Engineer: The target is a substrate-binding periplasmic protein from an uncultured Cloacibacillus species: MKRFFAAIAAALTLFAAGGAEAAALRVGTDADFQPYEYYREGDGAFTGFDVELMEELAKLMGYDGVEFVEVSFHDLLGGLNEDKYDAAIAALIVTAERRHEADFSVPYAEDHTVTVTVTGRAAPVGKNMKTVTEKGTTHMVFAQQNYAQQGEIIVADNIKQAVDLIFAGKAGRAVTSKLSARYLIENVYDGRLVITSEDGVAQPLAIAVRKGNAELLDKINDALARYKESGAYDKLYAKYFGADK

The starting nanobody is: QVQLVESGGGLVQAGGSLRLSCAASGLTYWLYSMAWFRRAPGKEREFVAAISLFFGNTNYADSVKGRFTISRDHAKNTVSLQMNSLRPEDTAVYYCAAVRLLGYVILTEEEEYDYWGQGTRVTVSA

Folding the sequences together gives this model.
Amino acid sequence: MKRFFAAIAAALTLFAAGGAEAAALRVGTDADFQPYEYYREGDGAFTGFDVELMEELAKLMGYDGVEFVEVSFHDLLGGLNEDKYDAAIAALIVTAERRHEADFSVPYAEDHTVTVTVTGRAAPVGKNMKTVTEKGTTHMVFAQQNYAQQGEIIVADNIKQAVDLIFAGKAGRAVTSKLSARYLIENVYDGRLVITSEDGVAQPLAIAVRKGNAELLDKINDALARYKESGAYDKLYAKYFGADK
Amino acid sequence: QVQLVESGGGLVQAGGSLRLSCAASGLTYWLYSMAWFRRAPGKEREFVAAISLFFGNTNYADSVKGRFTISRDHAKNTVSLQMNSLRPEDTAVYYCAAVRLLGYVILTEEEEYDYWGQGTRVTVSA
């Protein structure tokens, strides 16, 4: 009886070994960009739009879940090439430069670069205005191109540090993600920040894989299409960013 | 087999309106961009409008901006072109085209599109 179960278990183990290839998908991220990926206040849960999206996509792809590997944003694409993880998600805006370092899924969202100030604070007349932005981001490039002639560009490690600096009066403006700024204004700062300008160039967000990993890329794209088809994508988007807002 | 079938063409007076439709089959709708191109008598085929089916972002040729609207309808697997304030120079055969979405960029060159319909004729009388 047990020896026959052992032989059946060995055959079932081969089927379970095939199912064991459904281990967790390893995904690099930078867990400091609310509301895309962050640690929730109160319970410390790792959550966000990118986190929930990636978990649902991994399930659709047949993985047993997602193992998130936290790295700094500027090291994120390098980690793919070092085999630290199989995919990366971190509100990654697809750029020509980044396409040299990784292959990207179809876009899963659209964002913009915005300038944010403290509500009701007048710009200093006759003074250089300092601008704060986030290290290694397309928003940093935008800030350097558009504001460097008006004063020092301060490079912060994350959006919370950038916002702290403008509240402390150490900078007059921050340059960051539109969707993150809208979330923070509405849910964290109760309108004490205001968007003062937005660039008109739409910026696609996508999931990165190691260059040449067409098999994983096809699975991600198929999962994205299935997630959209089910209506679940639109519900997730509305949860974080509003339906049409 | 991907198939694209246009409809809605016809004769209309200048200043009038038409709505073209393109029915798509044999493709995963959300993974494609779709476009309208047109060929006027004696001219090369030119870009008119395109839409990403996942996101709904659009691009228009300068000659049609503000007059034409491209839209998607997932329930019917279609893309439509609402053409308002029509002019005699809008007279052409209108073609639906599709390409797999590989990024956010809306493609405007006909060589970038893999699938094409047979076309539907639009004639705008003076």

Where do they meet?

Analyst: Every structure and binding change here is computed, not measured. Numbering runs sequentially along each chain. In the binder's CDR1, Trp30 lies against the target's helical Ala225, Lys228 and Glu229, while Leu31 meets Val106, Asn221 and Ala225. Trp30 and framework His74 both hydrogen-bond to Glu229. In CDR2, Phe54 rests on target Lys228 and Tyr233, and Phe55 covers Pro107, Tyr108 and Ala109. In CDR3, Leu101 contacts target Val106, and Tyr104 reaches Glu110, Ala202 and Pro204.

Engineer: Each step mutates the best design so far, the parent. What does T28Y/W30D/G103Y do?

Analyst: It gives a large predicted loss, with no reliable pose. Binder Thr28 and Gly103 only graze the target in the parent. Asp30 replaces a well-packed ring with a negative charge near target Glu229, a plausible cause, though the mutations aren't separated.

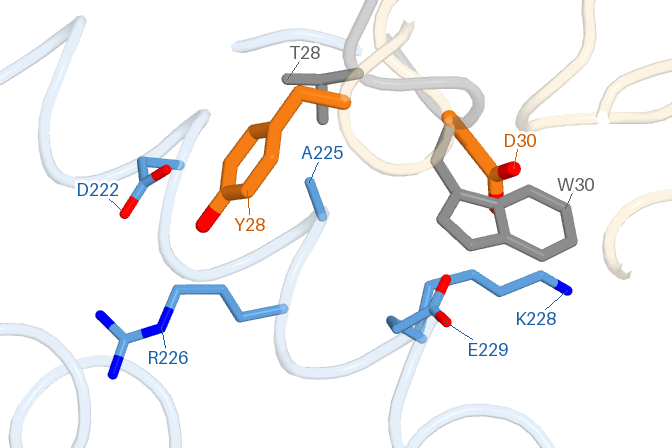
W30D and T28Y overlaid on the parent's pose near target Ala225 and Glu229, with old side chains gray, new ones orange and target residues blue. Only one of the repeated predictions is pictured each time, with dashes for its possible hydrogen bonds; only those that persist from model to model count as bonds in the text.

Engineer: What about F54Y/F55W/R100L?

Analyst: A large loss is predicted, and the binder can't be placed confidently. Both phenylalanines grow, perhaps crowding the target around Tyr108 and Tyr233, while binder Arg100 loses its charge. Any of these could contribute.

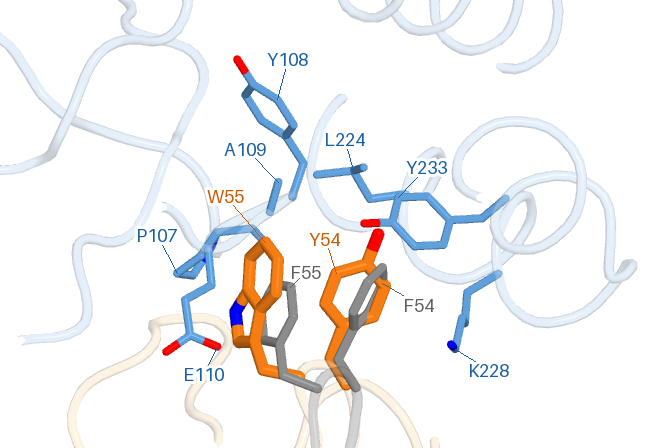
F54Y and F55W on the parent's pose, near target Pro107, Tyr108 and Tyr233.

Engineer: And F54Y alone?

Analyst: That is enough for a large predicted loss, again without a dependable pose. Tyrosine adds only a hydroxyl, so the ring's place against target Lys228 and Tyr233 may lack room or a partner for that polar group.

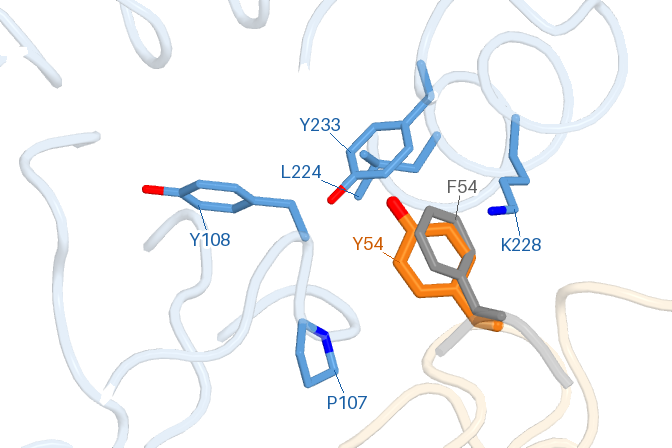
F54Y on the parent's pose, beside target Leu224, Lys228 and Tyr233.

Engineer: How does W30S/L101N/L102F fare?

Analyst: It shows a large predicted loss and no settled pose. The binder gives up its ring on the target helix, and its leucine against target Val106 turns polar. Binder Leu102 has no steady contact to lose.

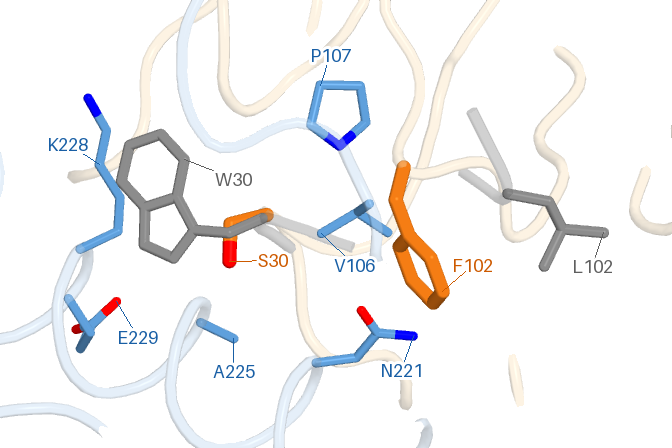
W30S and L102F on the parent's pose, with target Val106, Pro107 and Glu229.

Engineer: What does W30S do by itself?

Analyst: It also brings a large predicted loss, leaving the placement uncertain. Serine is too small to span target Ala225, Lys228 and Glu229, which suggests this parent depends on the ring's broad surface.

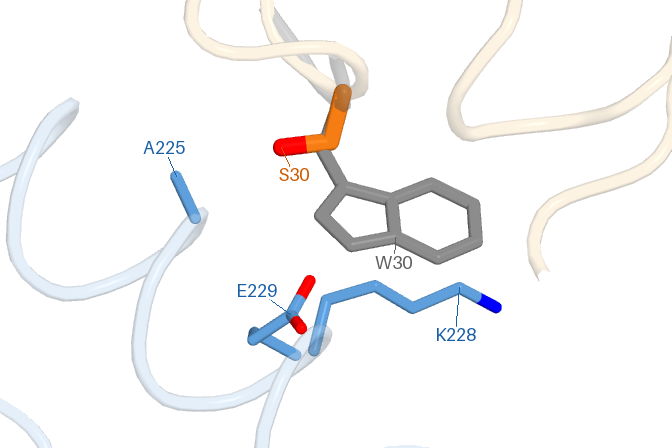
W30S on the parent's pose, facing target Ala225, Lys228 and Glu229.

Engineer: And R100V?

Analyst: The predicted loss is large, with no trustworthy pose. Binder Arg100 only brushes target Asp218 and Asn221, so its contacts don't explain this. Charge attraction or the shape of CDR3 might matter.

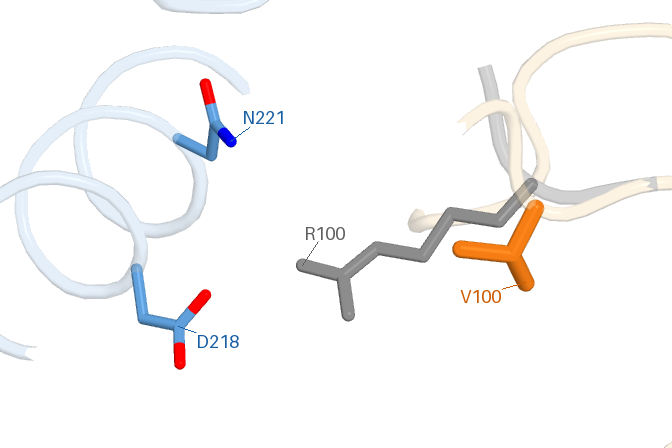
R100V on the parent's pose, near target Asp218 and Asn221.

Engineer: What happens with N57T?

Analyst: A large predicted gain makes this the new parent. Binder Asn57 has no steady contact, whereas Thr57 sits against target Glu110 and hydrogen-bonds to it, probably because its hydroxyl suits the carboxylate. Neighbors adjust too: binder Phe55 and Val105 pick up Glu110, Tyr104 lets go of it, and Val105 also meets target Pro204.

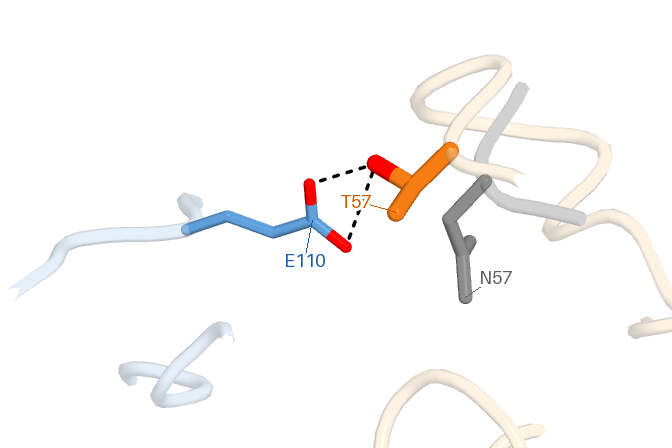
N57T beside target Glu110.

Engineer: What comes of S52I/L102E/G103S/Y104R?

Analyst: It yields a predicted gain, and all four mutations carry forward. Where binder Gly103 made only glancing contact, Ser103 nestles against target Val94 and Phe104, with side-chain and backbone hydrogen bonding to Arg99. Binder Ile52 and Glu102 touch the target lightly. Arg104 trades a faint contact with target Ala96 for possible repulsion from Arg99. The serine may outweigh that, but it isn't tested alone.

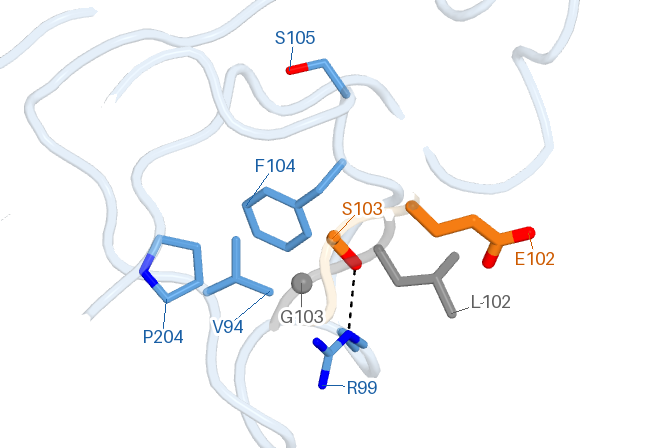
G103S and L102E with target Val94, Arg99, Phe104 and Ser105.

Engineer: How about F54P?

Analyst: That gives a large predicted loss and no reliable pose. In this parent, Phe54 contacts target Leu224, Lys228 and Tyr233, with a backbone hydrogen bond to Lys228. Proline removes the aromatic ring and constrains the backbone, so it could disrupt both kinds of contact.

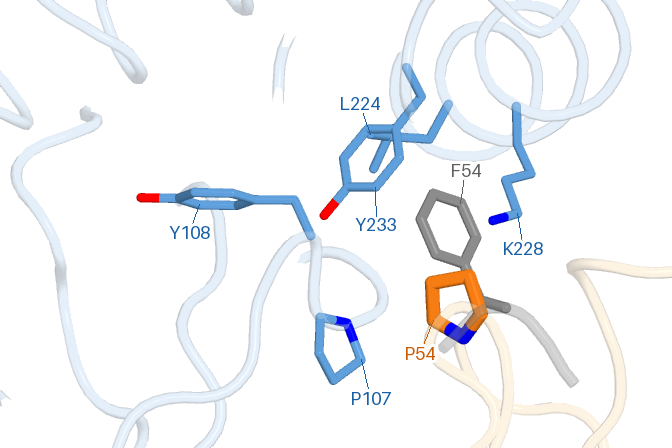
F54P on the parent's pose, near target Leu224, Lys228 and Tyr233.

Engineer: And W30Y/R100H/R104L?

Analyst: A gain is predicted, and this becomes the parent. Binder Tyr30 keeps tryptophan's helix packing without the hydrogen bond, and His100 stays peripheral. Leu104 removes the positive charge near target Arg99 and lies across Pro107, Glu110, Ala202, Gln203 and Pro204, a likely benefit, though not isolated. Elsewhere, binder Leu101 gains packing with target Val106, while Phe54 loses target Leu224. Target Glu110 loses its Phe55 contact and its hydrogen bond to Thr57.

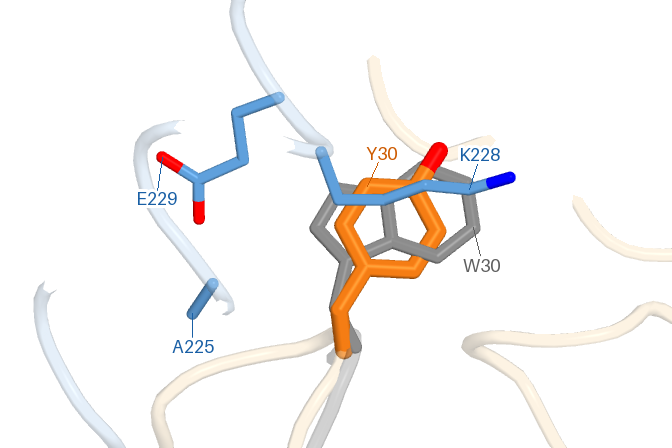
W30Y against target Ala225, Lys228 and Glu229.

Engineer: What does L101V do?

Analyst: Predicted binding is essentially unchanged, so the parent keeps leucine. The shorter valine holds target Pro107 but gives up Val106, suggesting that this particular contact is dispensable here.

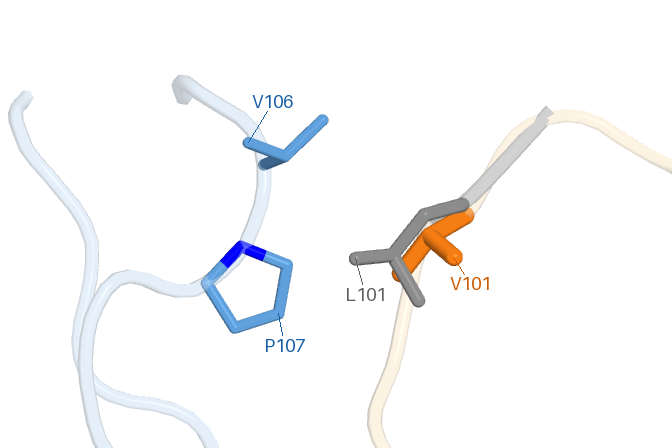
L101V beside target Val106 and Pro107.

Engineer: What about Y30R/L31I/F55Y/S103R?

Analyst: The result is a large predicted loss, with the pose unresolved. Binder Arg30 brings positive charge near target Lys228, Ile31 reshapes a packed side chain, and Tyr55 adds a hydroxyl near target Pro107 to Ala109. Arg103 adds bulk where serine now only skims Pro107. The blame can't be divided.

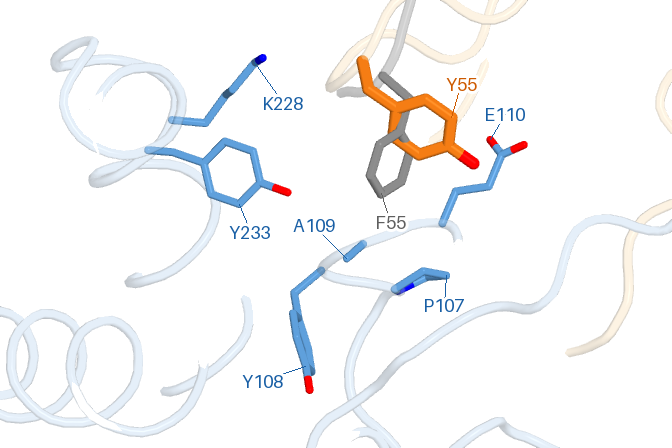
F55Y on the parent's pose, by target Pro107, Tyr108 and Ala109.

Engineer: And Y30S/L31I/E102L?

Analyst: This step brings a large predicted loss without a credible pose. The binder loses its Tyr30 ring and replaces Glu102, which has a backbone hydrogen bond with target Arg99. Isoleucine's earlier branching may also fit poorly between target Val106 and Ala225, but L31I never appears alone.

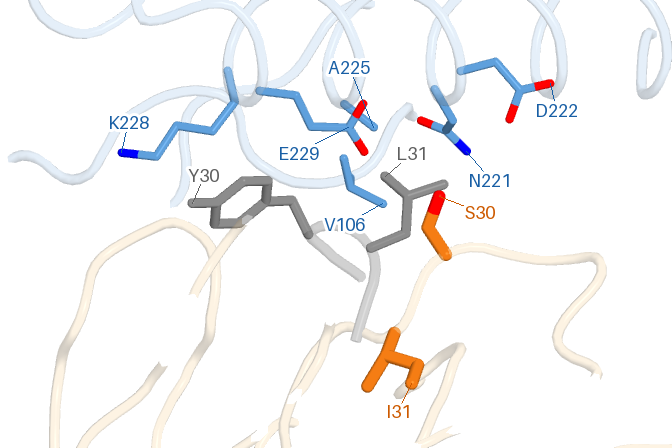
Y30S and L31I on the parent's pose, near target Val106, Asn221, Ala225 and Glu229.

Engineer: How does Y30S fare alone?

Analyst: It gives a predicted loss, milder than the combination. Binder Ser30 hydrogen-bonds to target Glu229, as does His74, but the packing along the helix disappears. As with W30S, serine seems unable to make up for a ring.

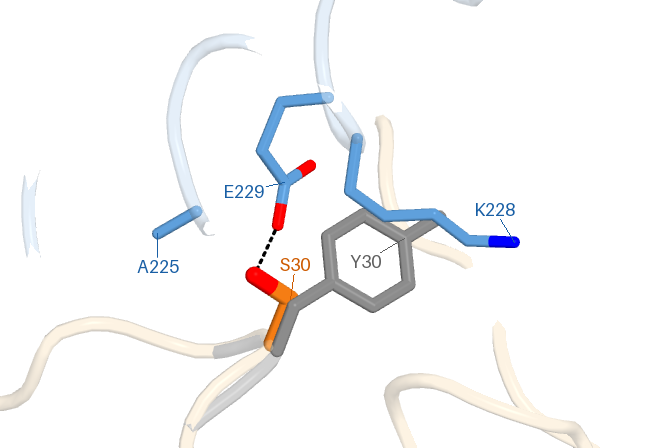
Y30S facing target Ala225, Lys228 and Glu229.

Engineer: What happens with T28S/Y30P/F54Y/S103Y?

Analyst: A large loss is predicted, and no clear pose emerges. It includes F54Y, which was costly alone in the starting design, and Pro30 removes the aromatic contact with the target helix. Binder Thr28 and Ser103 have only light contacts in the parent, so their part is unclear.

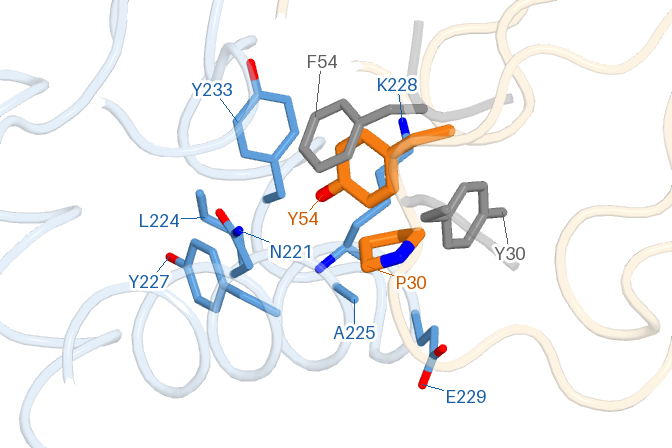
F54Y and Y30P on the parent's pose, with target Ala225, Lys228, Glu229 and Tyr233.

Engineer: And Y30S/L101R/E102L?

Analyst: It produces a large predicted loss. Binder Ser30 holds only Glu229 on the target helix, and Arg101 loses leucine's contacts with target Val106 and Pro107. Leu102 takes up that pair, but the backbone bond to target Arg99 goes. Since Y30S alone costs less, the CDR3 mutations probably add harm, perhaps by putting charge at a nonpolar patch.

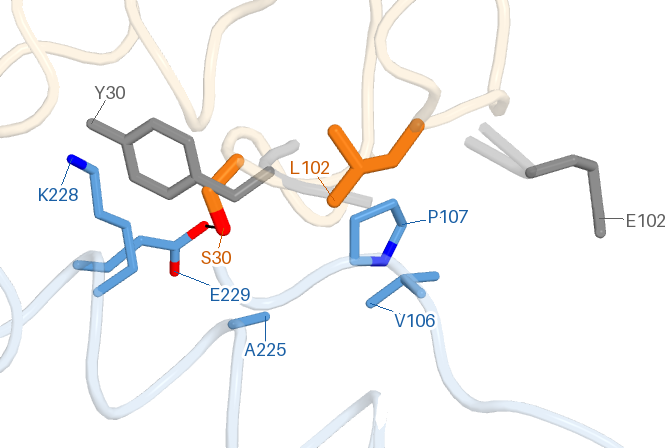
Y30S and E102L with target Val106, Pro107 and Glu229.

Engineer: What does F54V/F55V/H100R do?

Analyst: The prediction is a large loss, with no dependable placement. Valines probably can't cover what the rings do, from target Pro107 to Ala109 and across Lys228 and Tyr233. Arg100 was present in earlier parents, making it a less likely cause.

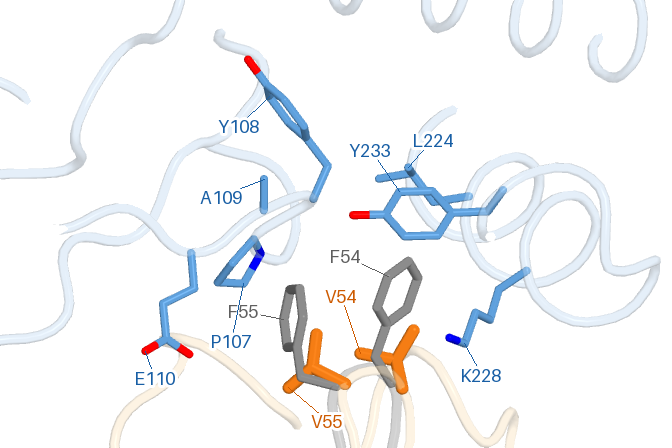
F54V and F55V on the parent's pose, near target Pro107, Tyr108, Lys228 and Tyr233.

Engineer: Which design comes out best?

Analyst: The one carrying W30Y/S52I/N57T/R100H/L102E/G103S/Y104L, with a large predicted gain over the start and a confidently modelled interface: QVQLVESGGGLVQAGGSLRLSCAASGLTYYLYSMAWFRRAPGKEREFVAAIILFFGTTNYADSVKGRFTISRDHAKNTVSLQMNSLRPEDTAVYYCAAVHLESLVILTEEEEYDYWGQGTRVTVSA

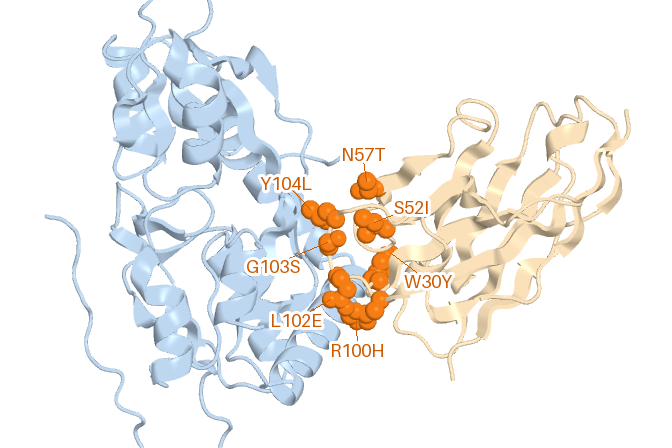
The final complex, with the target pale blue, the binder pale orange and side chains that differ from the start as orange spheres.

Engineer: So what does this target want from a binder?

Analyst: The predictions favor broad, closely fitted packing. That means an aromatic ring at binder position 30 along the target's Ala225 to Glu229 helix, with Leu31 beside it, Phe54 against target Lys228 and Tyr233, and Phe55 over Pro107 to Ala109. In CDR3, they favor leucine or valine at 101 and, on evidence from combined mutations, Glu102, Ser103 and a nonpolar Leu104. Thr57 is the one gain isolated by a single mutation, although its hydrogen bond to target Glu110 doesn't persist.

They disfavor serine at binder position 30, tyrosine or proline at 54, and valine at 100, despite that position's sparse contacts. Arginine at 101 is also suspect. On the target helix, extra hydrogen bonds are not predicted to repay the loss of a well-placed ring.